# Side-chain replacements in a nanobody against a lipocalin-like protein

The surface covered by the binder was a stretch of β-strands and adjoining loops on a lipocalin-like domain-containing protein from Hymenobacter. Aromatic and aliphatic side chains lay there among charged groups and exposed backbone. All structures and binding effects described here were computed, and no binder was made or tested.

Target sequence: MPRFLSLLLLSLTLLTAACKKEESKPKPSIEGRWTLKELVDYEYDAEGKLLTQKSDSSPAALYFYTVISKDSILFYDVKDNSPLGGDKLTYLSSDTFTYSSVTVVVKELTDHKLVLRYPSRNRTAGRPYHEFEDVYSR

Starting nanobody (VHH): EVQLVESGGGLVQAGESLRLSCAASGSISINSVWGWYRQPPGKQREGVAAILRGGVTIYAESVKGRFAISKANAKNTVYLQMNSLRPEDTAVYYCKVLKYKTEYWGQGTQVTVSS

The predicted pose of the binder on its target:
């Protein structure tokens, strides 16, 4: 094989791989089983200034996993795989959905990581409030 | 240490309602999870409803639309409102709280629904 032919094949392969990887790479799917790895708690003052950020990755805090389908989210106890319950998912946009009357933002989604951001439902105007991130892997 | 005191079980006819209560002693954090579980006769214990951190509620499909879980923060108490009860809802109902690294369970309360 001539060296010029080998270089041409290599350069064509790199071009097609780069184009294919850039143009044809599918968006990661949110569907599937997700293992909880970290719970993050953001506390803000009444004006929206961050007061504290605490995370917990202890086994006691990581008590459930979730199974997301096209139209549902289900929760299971990691200890014995018993179902904890779930709800219907309703998408508001590609990165925002509701379940159980809470609006959830998909902050990060890769093939192996999912970060869901949502507010505490116990907000009171004029008082400190919390927002949460649940960090999953698969 | 957390202790859970359950109440509100009993015998009712199908279609009737009951409200279960679970009062906790001690401090419960915002990251704690409250749950109701039930064990039907001859079956394994199953989840019924839970309040996840931040007040997010979830339900088993079999009870959705009929049961409602709620929490009174000032009373450190969680409730399970059970409407349109069916014979298949017959079970011992247990309250659970997960606090830090520890699971706390109530002793259970019997709910019996006759046809």
């Amino acid at each position: 094989m001539p060296r010029f032919l080998s270089l041409l094949l290599l350069s064509l392969t790199l071009l097609t791989a780069a184009c294919k990887k850039e143009e044809s790479k599918p968006k990661p799917s949110i569907e599937g089983r997700w293992t909880l790895k970290e719970l993050v708690d953001y506390e803000y003052d009444a004006e929206g200034k961050l007061l504290t950020q605490k995370s917990d990755s202890s086994p006691a805090a990581l008590y459930f996993y979730t199974v997301i389908s096209k139209d549902s989210i289900l929760f299971y106890d990691v200890k014995d795989n018993s179902p904890l319950g779930g709800d219907k998912l309703t998408y508001l946009s590609s990165d925002t959905f509701t379940y159980s009357s809470v609006t959830v933002v998909v902050k990060e989604l890769t093939d192996h990581k999912l970060v869901l951001r949502y507010p505490s439902r116990n907000r009171t105007a004029g008082r400190p409030y919390h927002e949460f991130e649940d960090v999953y892997s698969r | 240490e957390v202790q859970l005191v359950e109440s509100g079980g009993g015998l009712v006819q199908a279609g009737e309602s009951l409200r279960l209560s679970c009062a906790a002693s001690g401090s419960i954090s915002i990251n704690s999870v409250w749950g109701w579980y039930r064990q039907p006769p001859g079956k394994q214990r199953e989840g019924v409803a839970a309040i996840l951190r931040g007040g997010v509620t979830i339900y088993a499909e079999s009870v959705k639309g009929r049961f409602a879980i709620s929490k009174a923060n000032a009373k450190n108490t969680v409730y399970l409102q059970m409407n349109s009860l069916r014979p298949e809802d017959t079970a011992v109902y247990y309250c659970k709280v997960l606090k830090y690294k520890t699971e706390y369970w109530g002793q259970g309360t019997q709910v019996t629904v006759s046809s």

Numbering runs sequentially along each chain, without an antibody scheme. Each mutant was built from and compared with the parent sequence, meaning the best design up to that point.

## E103→D

In the binder's CDR3, E103 formed a salt bridge with target K79 but lay near the like-charged target D77. With E103→D in place, the binder was predicted to outperform the parent sequence, and the replacement was kept. The shorter acid retained both relationships and also packed against K79. Binder V33 and L98 gained contacts too, suggesting a closer overall fit.

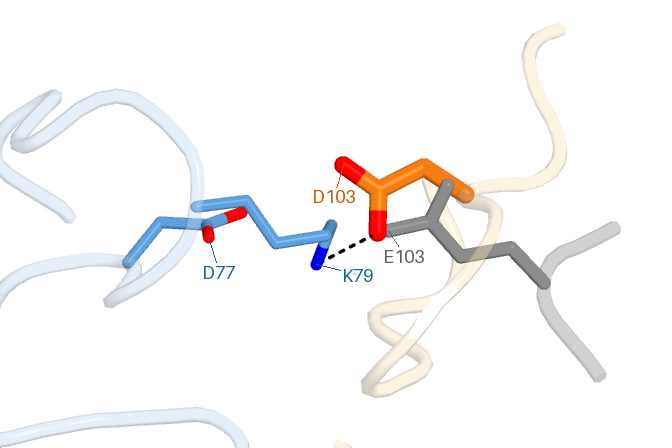
E103→D beside target D77 and K79, with the old side chain gray, the new one orange and target residues blue. Dashes in these pictures mark polar contacts in a single prediction; the discussion ignores those that don't recur across predictions.

## Y59→T

Y59, in CDR2, shared a backbone hydrogen bond with target G86. After Y59→T, the complex was expected to form less readily, so tyrosine stayed. The hydrogen bond survived, but binder V33 lost contact with target F64. The ring may have supported the binder's shape indirectly.

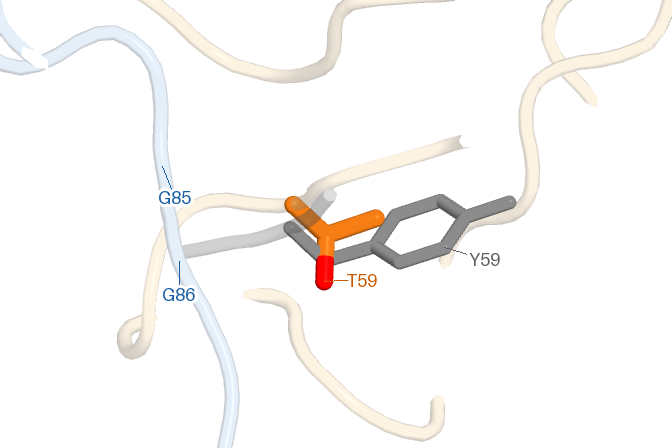
Y59→T with target G85 and G86.

## G55→Y

G55, also in CDR2, only grazed target R121. In the G55→Y mutant, predicted binding was far weaker than in the parent sequence, and the replacement was dropped. Tyrosine reached target V102 and F132, but binder L52, R53 and G54 lost their respective contacts with target F75, L39 and R121. Accommodating the ring probably displaced the loop.

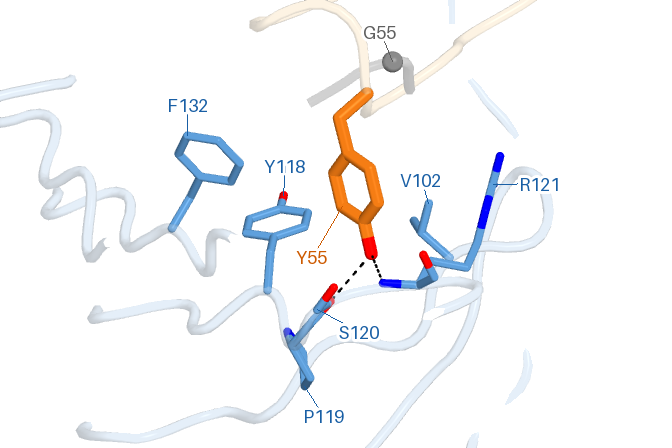
G55→Y among target V102, R121 and F132.

## V33→L and Y59→A

V33, in CDR1, rested against target Y63 and F64, while Y59 bonded to the backbone of target G86. With V33→L and Y59→A, the binder underperformed the parent sequence in the model, and neither was kept. Leucine traded F64 for target L84, and binder L98 lost target D77 and L84, perhaps through crowding. Alanine preserved the backbone bond, though losing the ring may again have contributed.

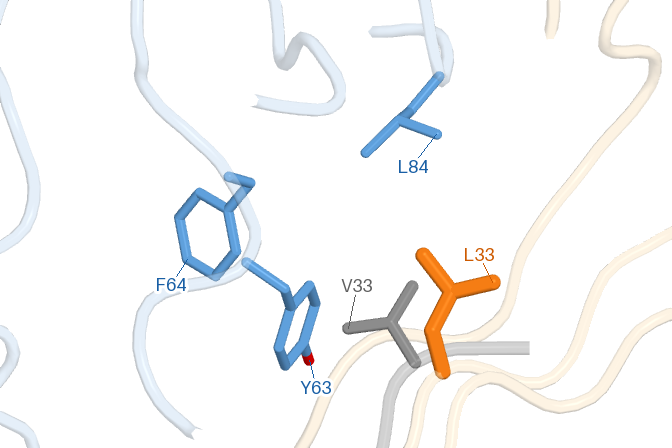
V33→L with target Y63, F64 and L84.

## L98→K

L98, in CDR3, packed against target Y63, D77 and L84. Following L98→K, the complex was predicted to form far less readily, and leucine remained. Of those three partners lysine kept only Y63, making no salt bridge with D77. This partly nonpolar site apparently suited a branched hydrocarbon better than a flexible, charged chain.

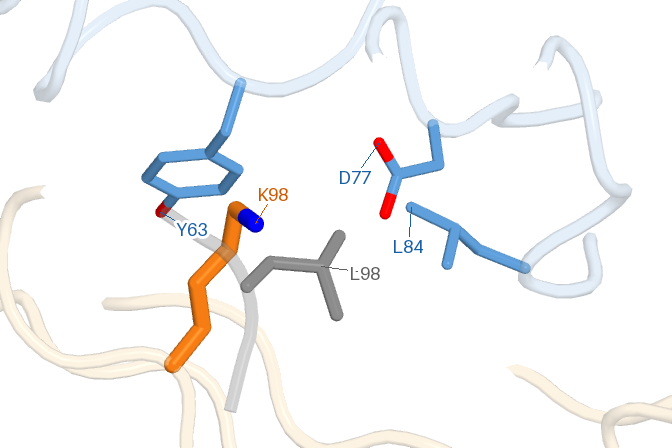
L98→K with target Y63, D77 and L84.

## S32→D and K99→T

S32, in CDR1, brushed target Y63, and the backbone of K99, in CDR3, hydrogen-bonded to target K79. In the mutant carrying S32→D and K99→T, computed binding was stronger than in the parent sequence, and both were adopted. Aspartate gained a hydrogen bond to Y63, while threonine kept the backbone bond and removed a positive charge near K79. Either could have accounted for the gain.

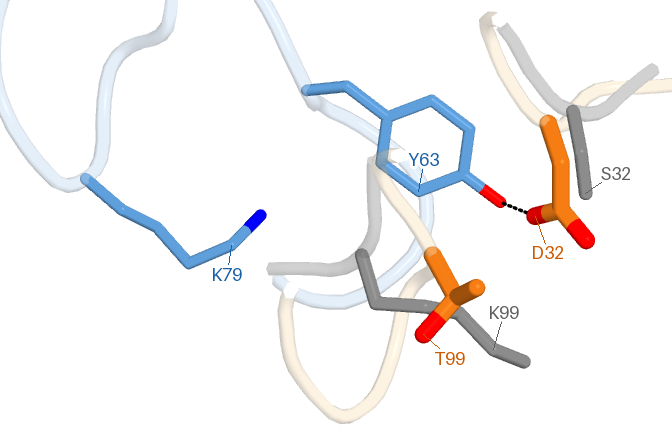
S32→D and K99→T with target Y63 and K79.

## L52→H and L98→F

L52, in CDR2, lay against target F75, and L98 against target D77 and L84. With L52→H and L98→F, the binder was predicted to fall far short of the parent sequence, so both were discarded. No reliable bound arrangement emerged, and contacts could not reveal whether the more polar histidine, the bulkier phenylalanine or both were responsible.

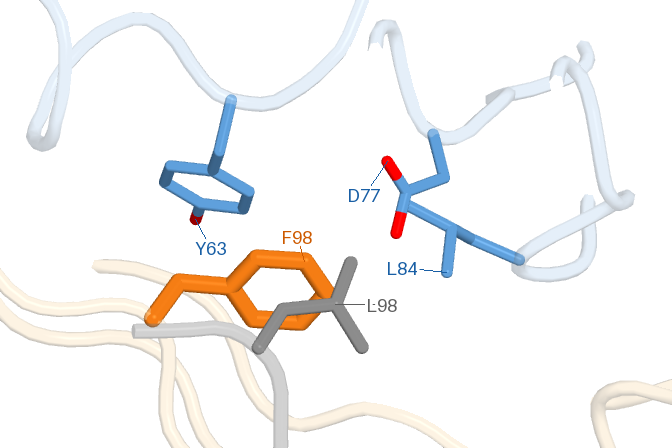
L98→F with target Y63, D77 and L84.

## T57→L and L98→T

The backbone of T57, in CDR2, hydrogen-bonded to target S100, while L98 still met target D77 and L84. After T57→L and L98→T, the complex was expected to form much less readily, and the parent sequence stood. L57 kept the bond and added packing against target R121, but T98 touched only target Y63. A small polar residue may have underfilled that site, although its effect was not isolated.

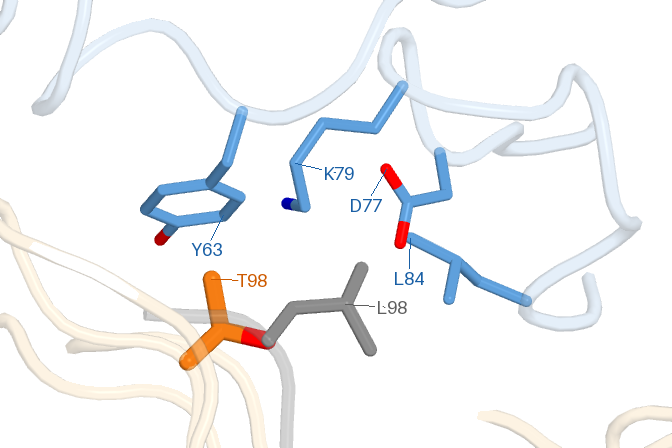
L98→T with target Y63, D77, K79 and L84.

## L98→I

Here L98, with its contacts to target D77 and L84, was changed alone. In the L98→I mutant, modelled binding was stronger than in the parent sequence, and isoleucine was carried forward. It engaged both partners and target Y63 as well. With size and hydrophobicity conserved, branching nearer the backbone probably improved the fit.

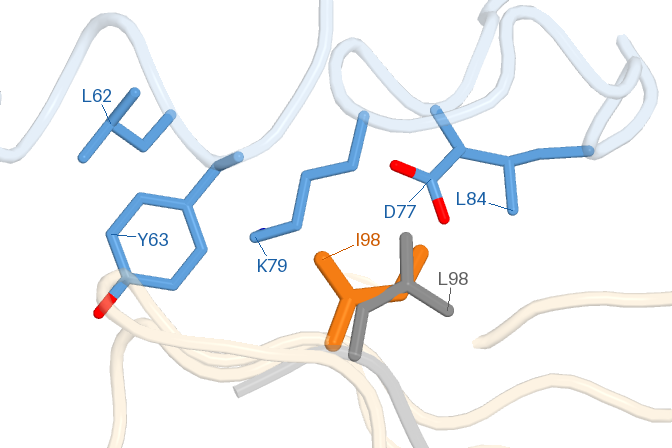
L98→I with target Y63, D77 and L84.

## L52→F and Y100→K

L52 contacted target F75, and Y100, in CDR3, leaned on target P59 and Y63. With L52→F and Y100→K, the binder was predicted to surpass the parent sequence, and both were retained. Phenylalanine spanned target F64 and F75. Lysine packed against target D56, L62 and Y63, formed a salt bridge with D56 and hydrogen-bonded to the backbone of target S57. Aromatic packing and charge pairing both plausibly helped, despite binder R53 losing its hydrogen bond to target Y118.

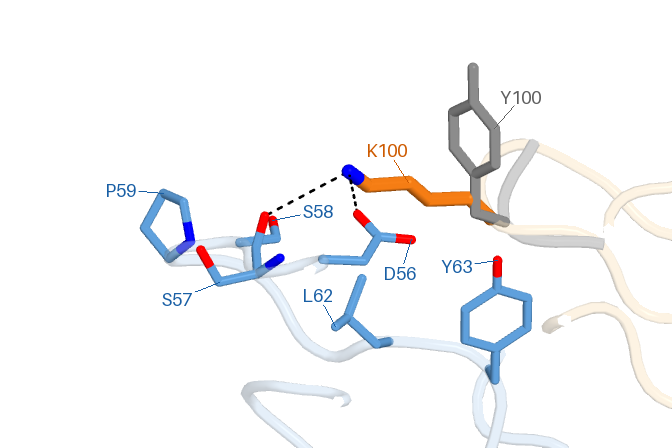
Y100→K with target D56, S57, L62 and Y63.

## G55→D

G55 now lightly touched target R121 and N122. After G55→D, the complex was expected to form about as readily as before, and glycine stayed. Aspartate packed against N122 and hydrogen-bonded through its backbone to R121, without a salt bridge. The position evidently had room for a small polar side chain but gained little from this one.

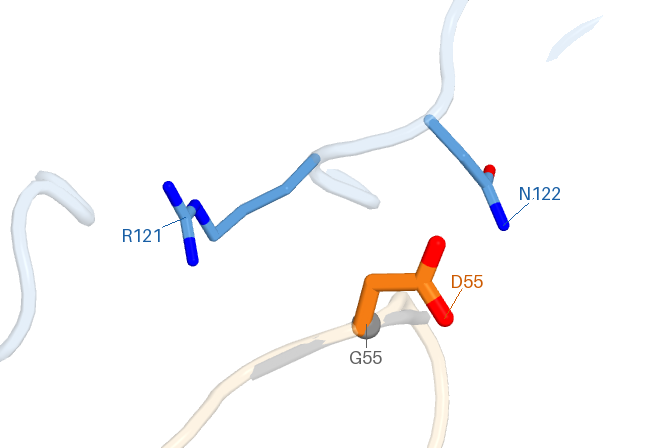
G55→D with target R121 and N122.

## G55→T and K96→I

G55 lay at the edge of target R121 and N122, whereas K96, in CDR3, formed salt bridges with target D77 and D80 and a hydrogen bond with target S82. In the mutant with G55→T and K96→I, predicted binding was far weaker than in the parent sequence, and neither was kept. Isoleucine lost all these bonds, a likely cost beside an acidic patch. Threonine scarcely reached R121 but may also have disturbed CDR2, since binder R53 lost contacts.

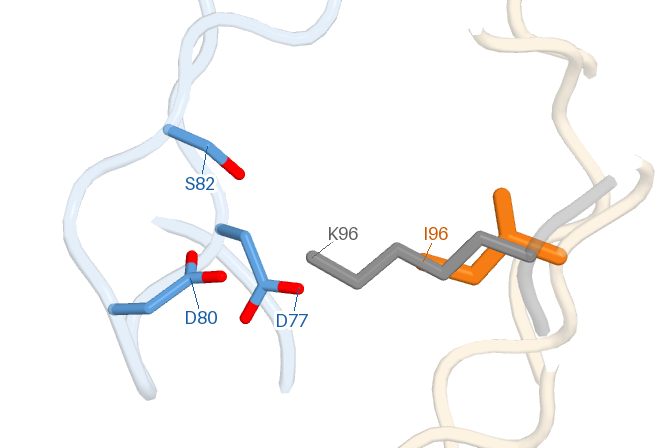
K96→I with target D77, D80 and S82.

## F52→G and Y59→L

F52 covered target F64 and F75, and Y59 held its backbone bond to target G86. With F52→G and Y59→L, the binder was computed to perform far below the parent sequence, and both were rejected. The complex could not be modelled with confidence. Removing the ring at 52 plausibly left a cavity, but every earlier mutant lacking Y59 had also fared worse.

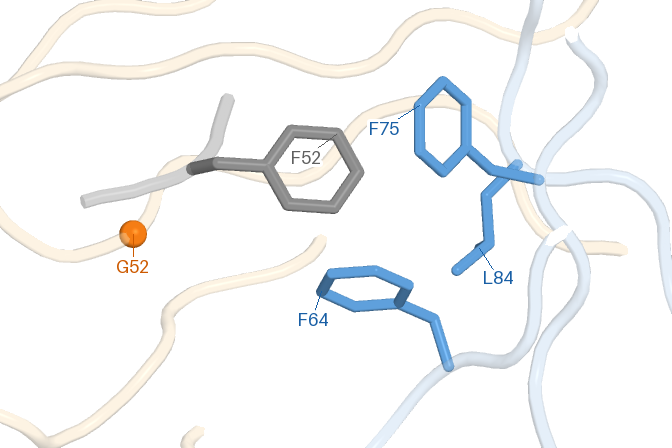
F52→G with target F64, F75 and L84.

## K101→Y and D103→S

K101, in CDR3, hardly met target K79, while D103 paired with that lysine near the like-charged target D77 and D80. Following K101→Y and D103→S, the complex was predicted to form about as readily, leaving the parent sequence unchanged. Tyrosine remained peripheral, and serine hydrogen-bonded to D77. That bond and reduced repulsion may have offset the lost salt bridge.

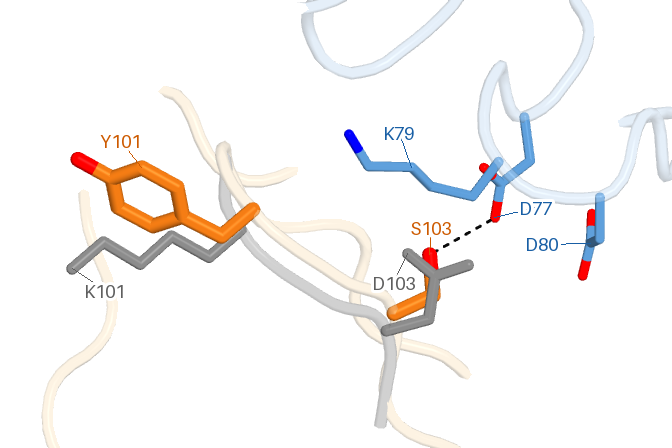
K101→Y and D103→S with target D77, K79 and D80.

## R53→G

R53, in CDR2, packed against target L39 and F132, hydrogen-bonded to the backbone of target V40 and E133, and formed a salt bridge with target D134. In the R53→G mutant, computed binding was weaker than in the parent sequence, so arginine stayed. Glycine made no lasting contact. Arginine's long stem and charged tip had apparently served both the nonpolar and polar parts of this site.

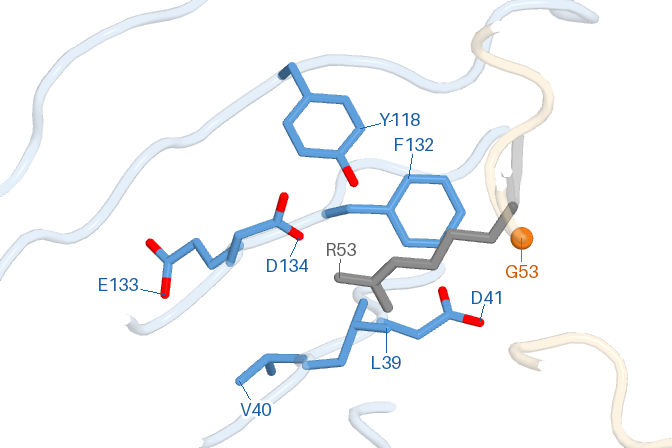
R53→G with target L39, V40, F132, E133 and D134.

## N31→F and D103→N

N31, in CDR1, rested on target L39 and Y63, and D103 paired with target K79. With N31→F and D103→N, the binder was predicted roughly to match the parent sequence, and neither was adopted. Phenylalanine extended its packing to target K54, S55 and D56, while asparagine exchanged the salt bridge for a hydrogen bond to target D77. Broader contact brought no net gain, though opposing effects could have cancelled.

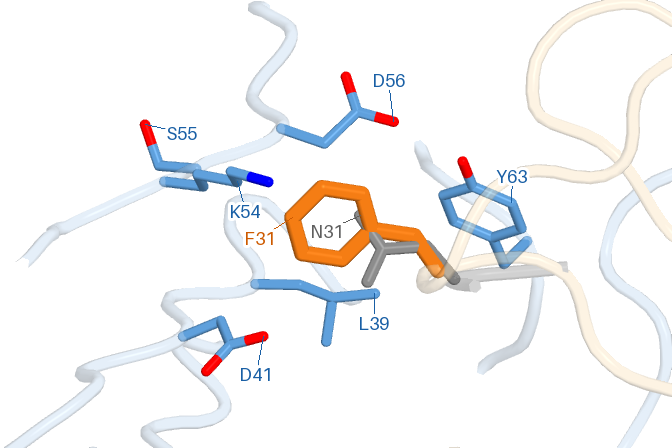
N31→F with target L39, K54, S55, D56 and Y63.

## N31→R and T99→M

N31 packed against target L39 and Y63, and the backbone of T99 bonded to target K79. After N31→R and T99→M, the complex was expected to form far less readily, and both were discarded. Arginine replaced that packing with a hydrogen bond to the L39 backbone, methionine lost the K79 bond, and binder K100 lost its bond to target S57. Disturbance of either loop could have been responsible.

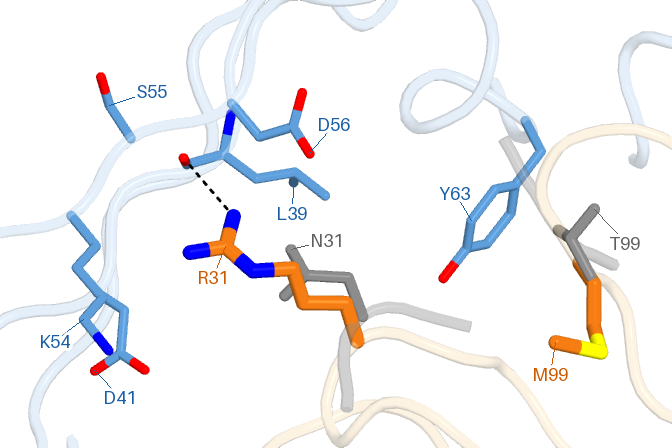
N31→R and T99→M with target L39, D56 and Y63.

## What the target wanted from a binder

The best design carried S32→D, L52→F, L98→I, K99→T, Y100→K and E103→D. It was predicted to bind far better than the starting nanobody, with a confidently modelled interface.

Final sequence: EVQLVESGGGLVQAGESLRLSCAASGSISINDVWGWYRQPPGKQREGVAAIFRGGVTIYAESVKGRFAISKANAKNTVYLQMNSLRPEDTAVYYCKVITKKTDYWGQGTQVTVSS

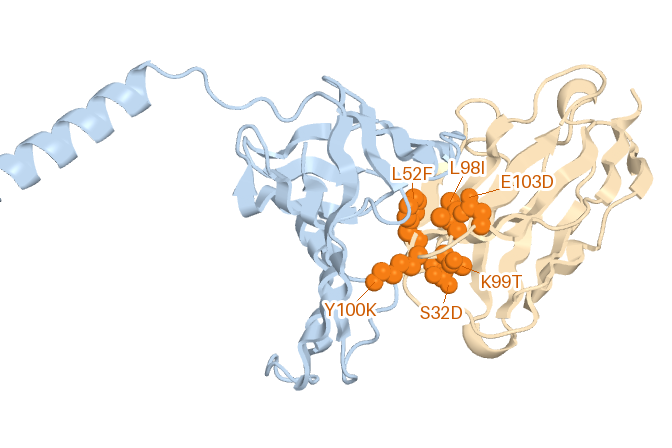
The final complex, with the target pale blue, the binder pale orange and side chains differing from the start as orange spheres.

The predictions favored close-fitting hydrophobic residues on the binder: isoleucine at 98 against target Y63, D77 and L84, and phenylalanine at 52 across target F64 and F75, with I58 packing nearby. Around these, they favored positive side chains facing target acids: R53 at D134, K96 at D77 and D80, and K100 at D56. Binder D32 supplied a hydrogen bond to target Y63, and short polar residues appeared acceptable at 103. Support for positions 32, 52, 96, 99 and 100 came only from paired replacements.

CDR2 also bonded through its backbone at 54, 57 and 59, and the predictions favored keeping Y59 and a glycine or aspartate at 55. They disfavored a bulky ring at 55, lysine at 98, removal of the R53 side chain, and new contacts gained at the expense of established ones.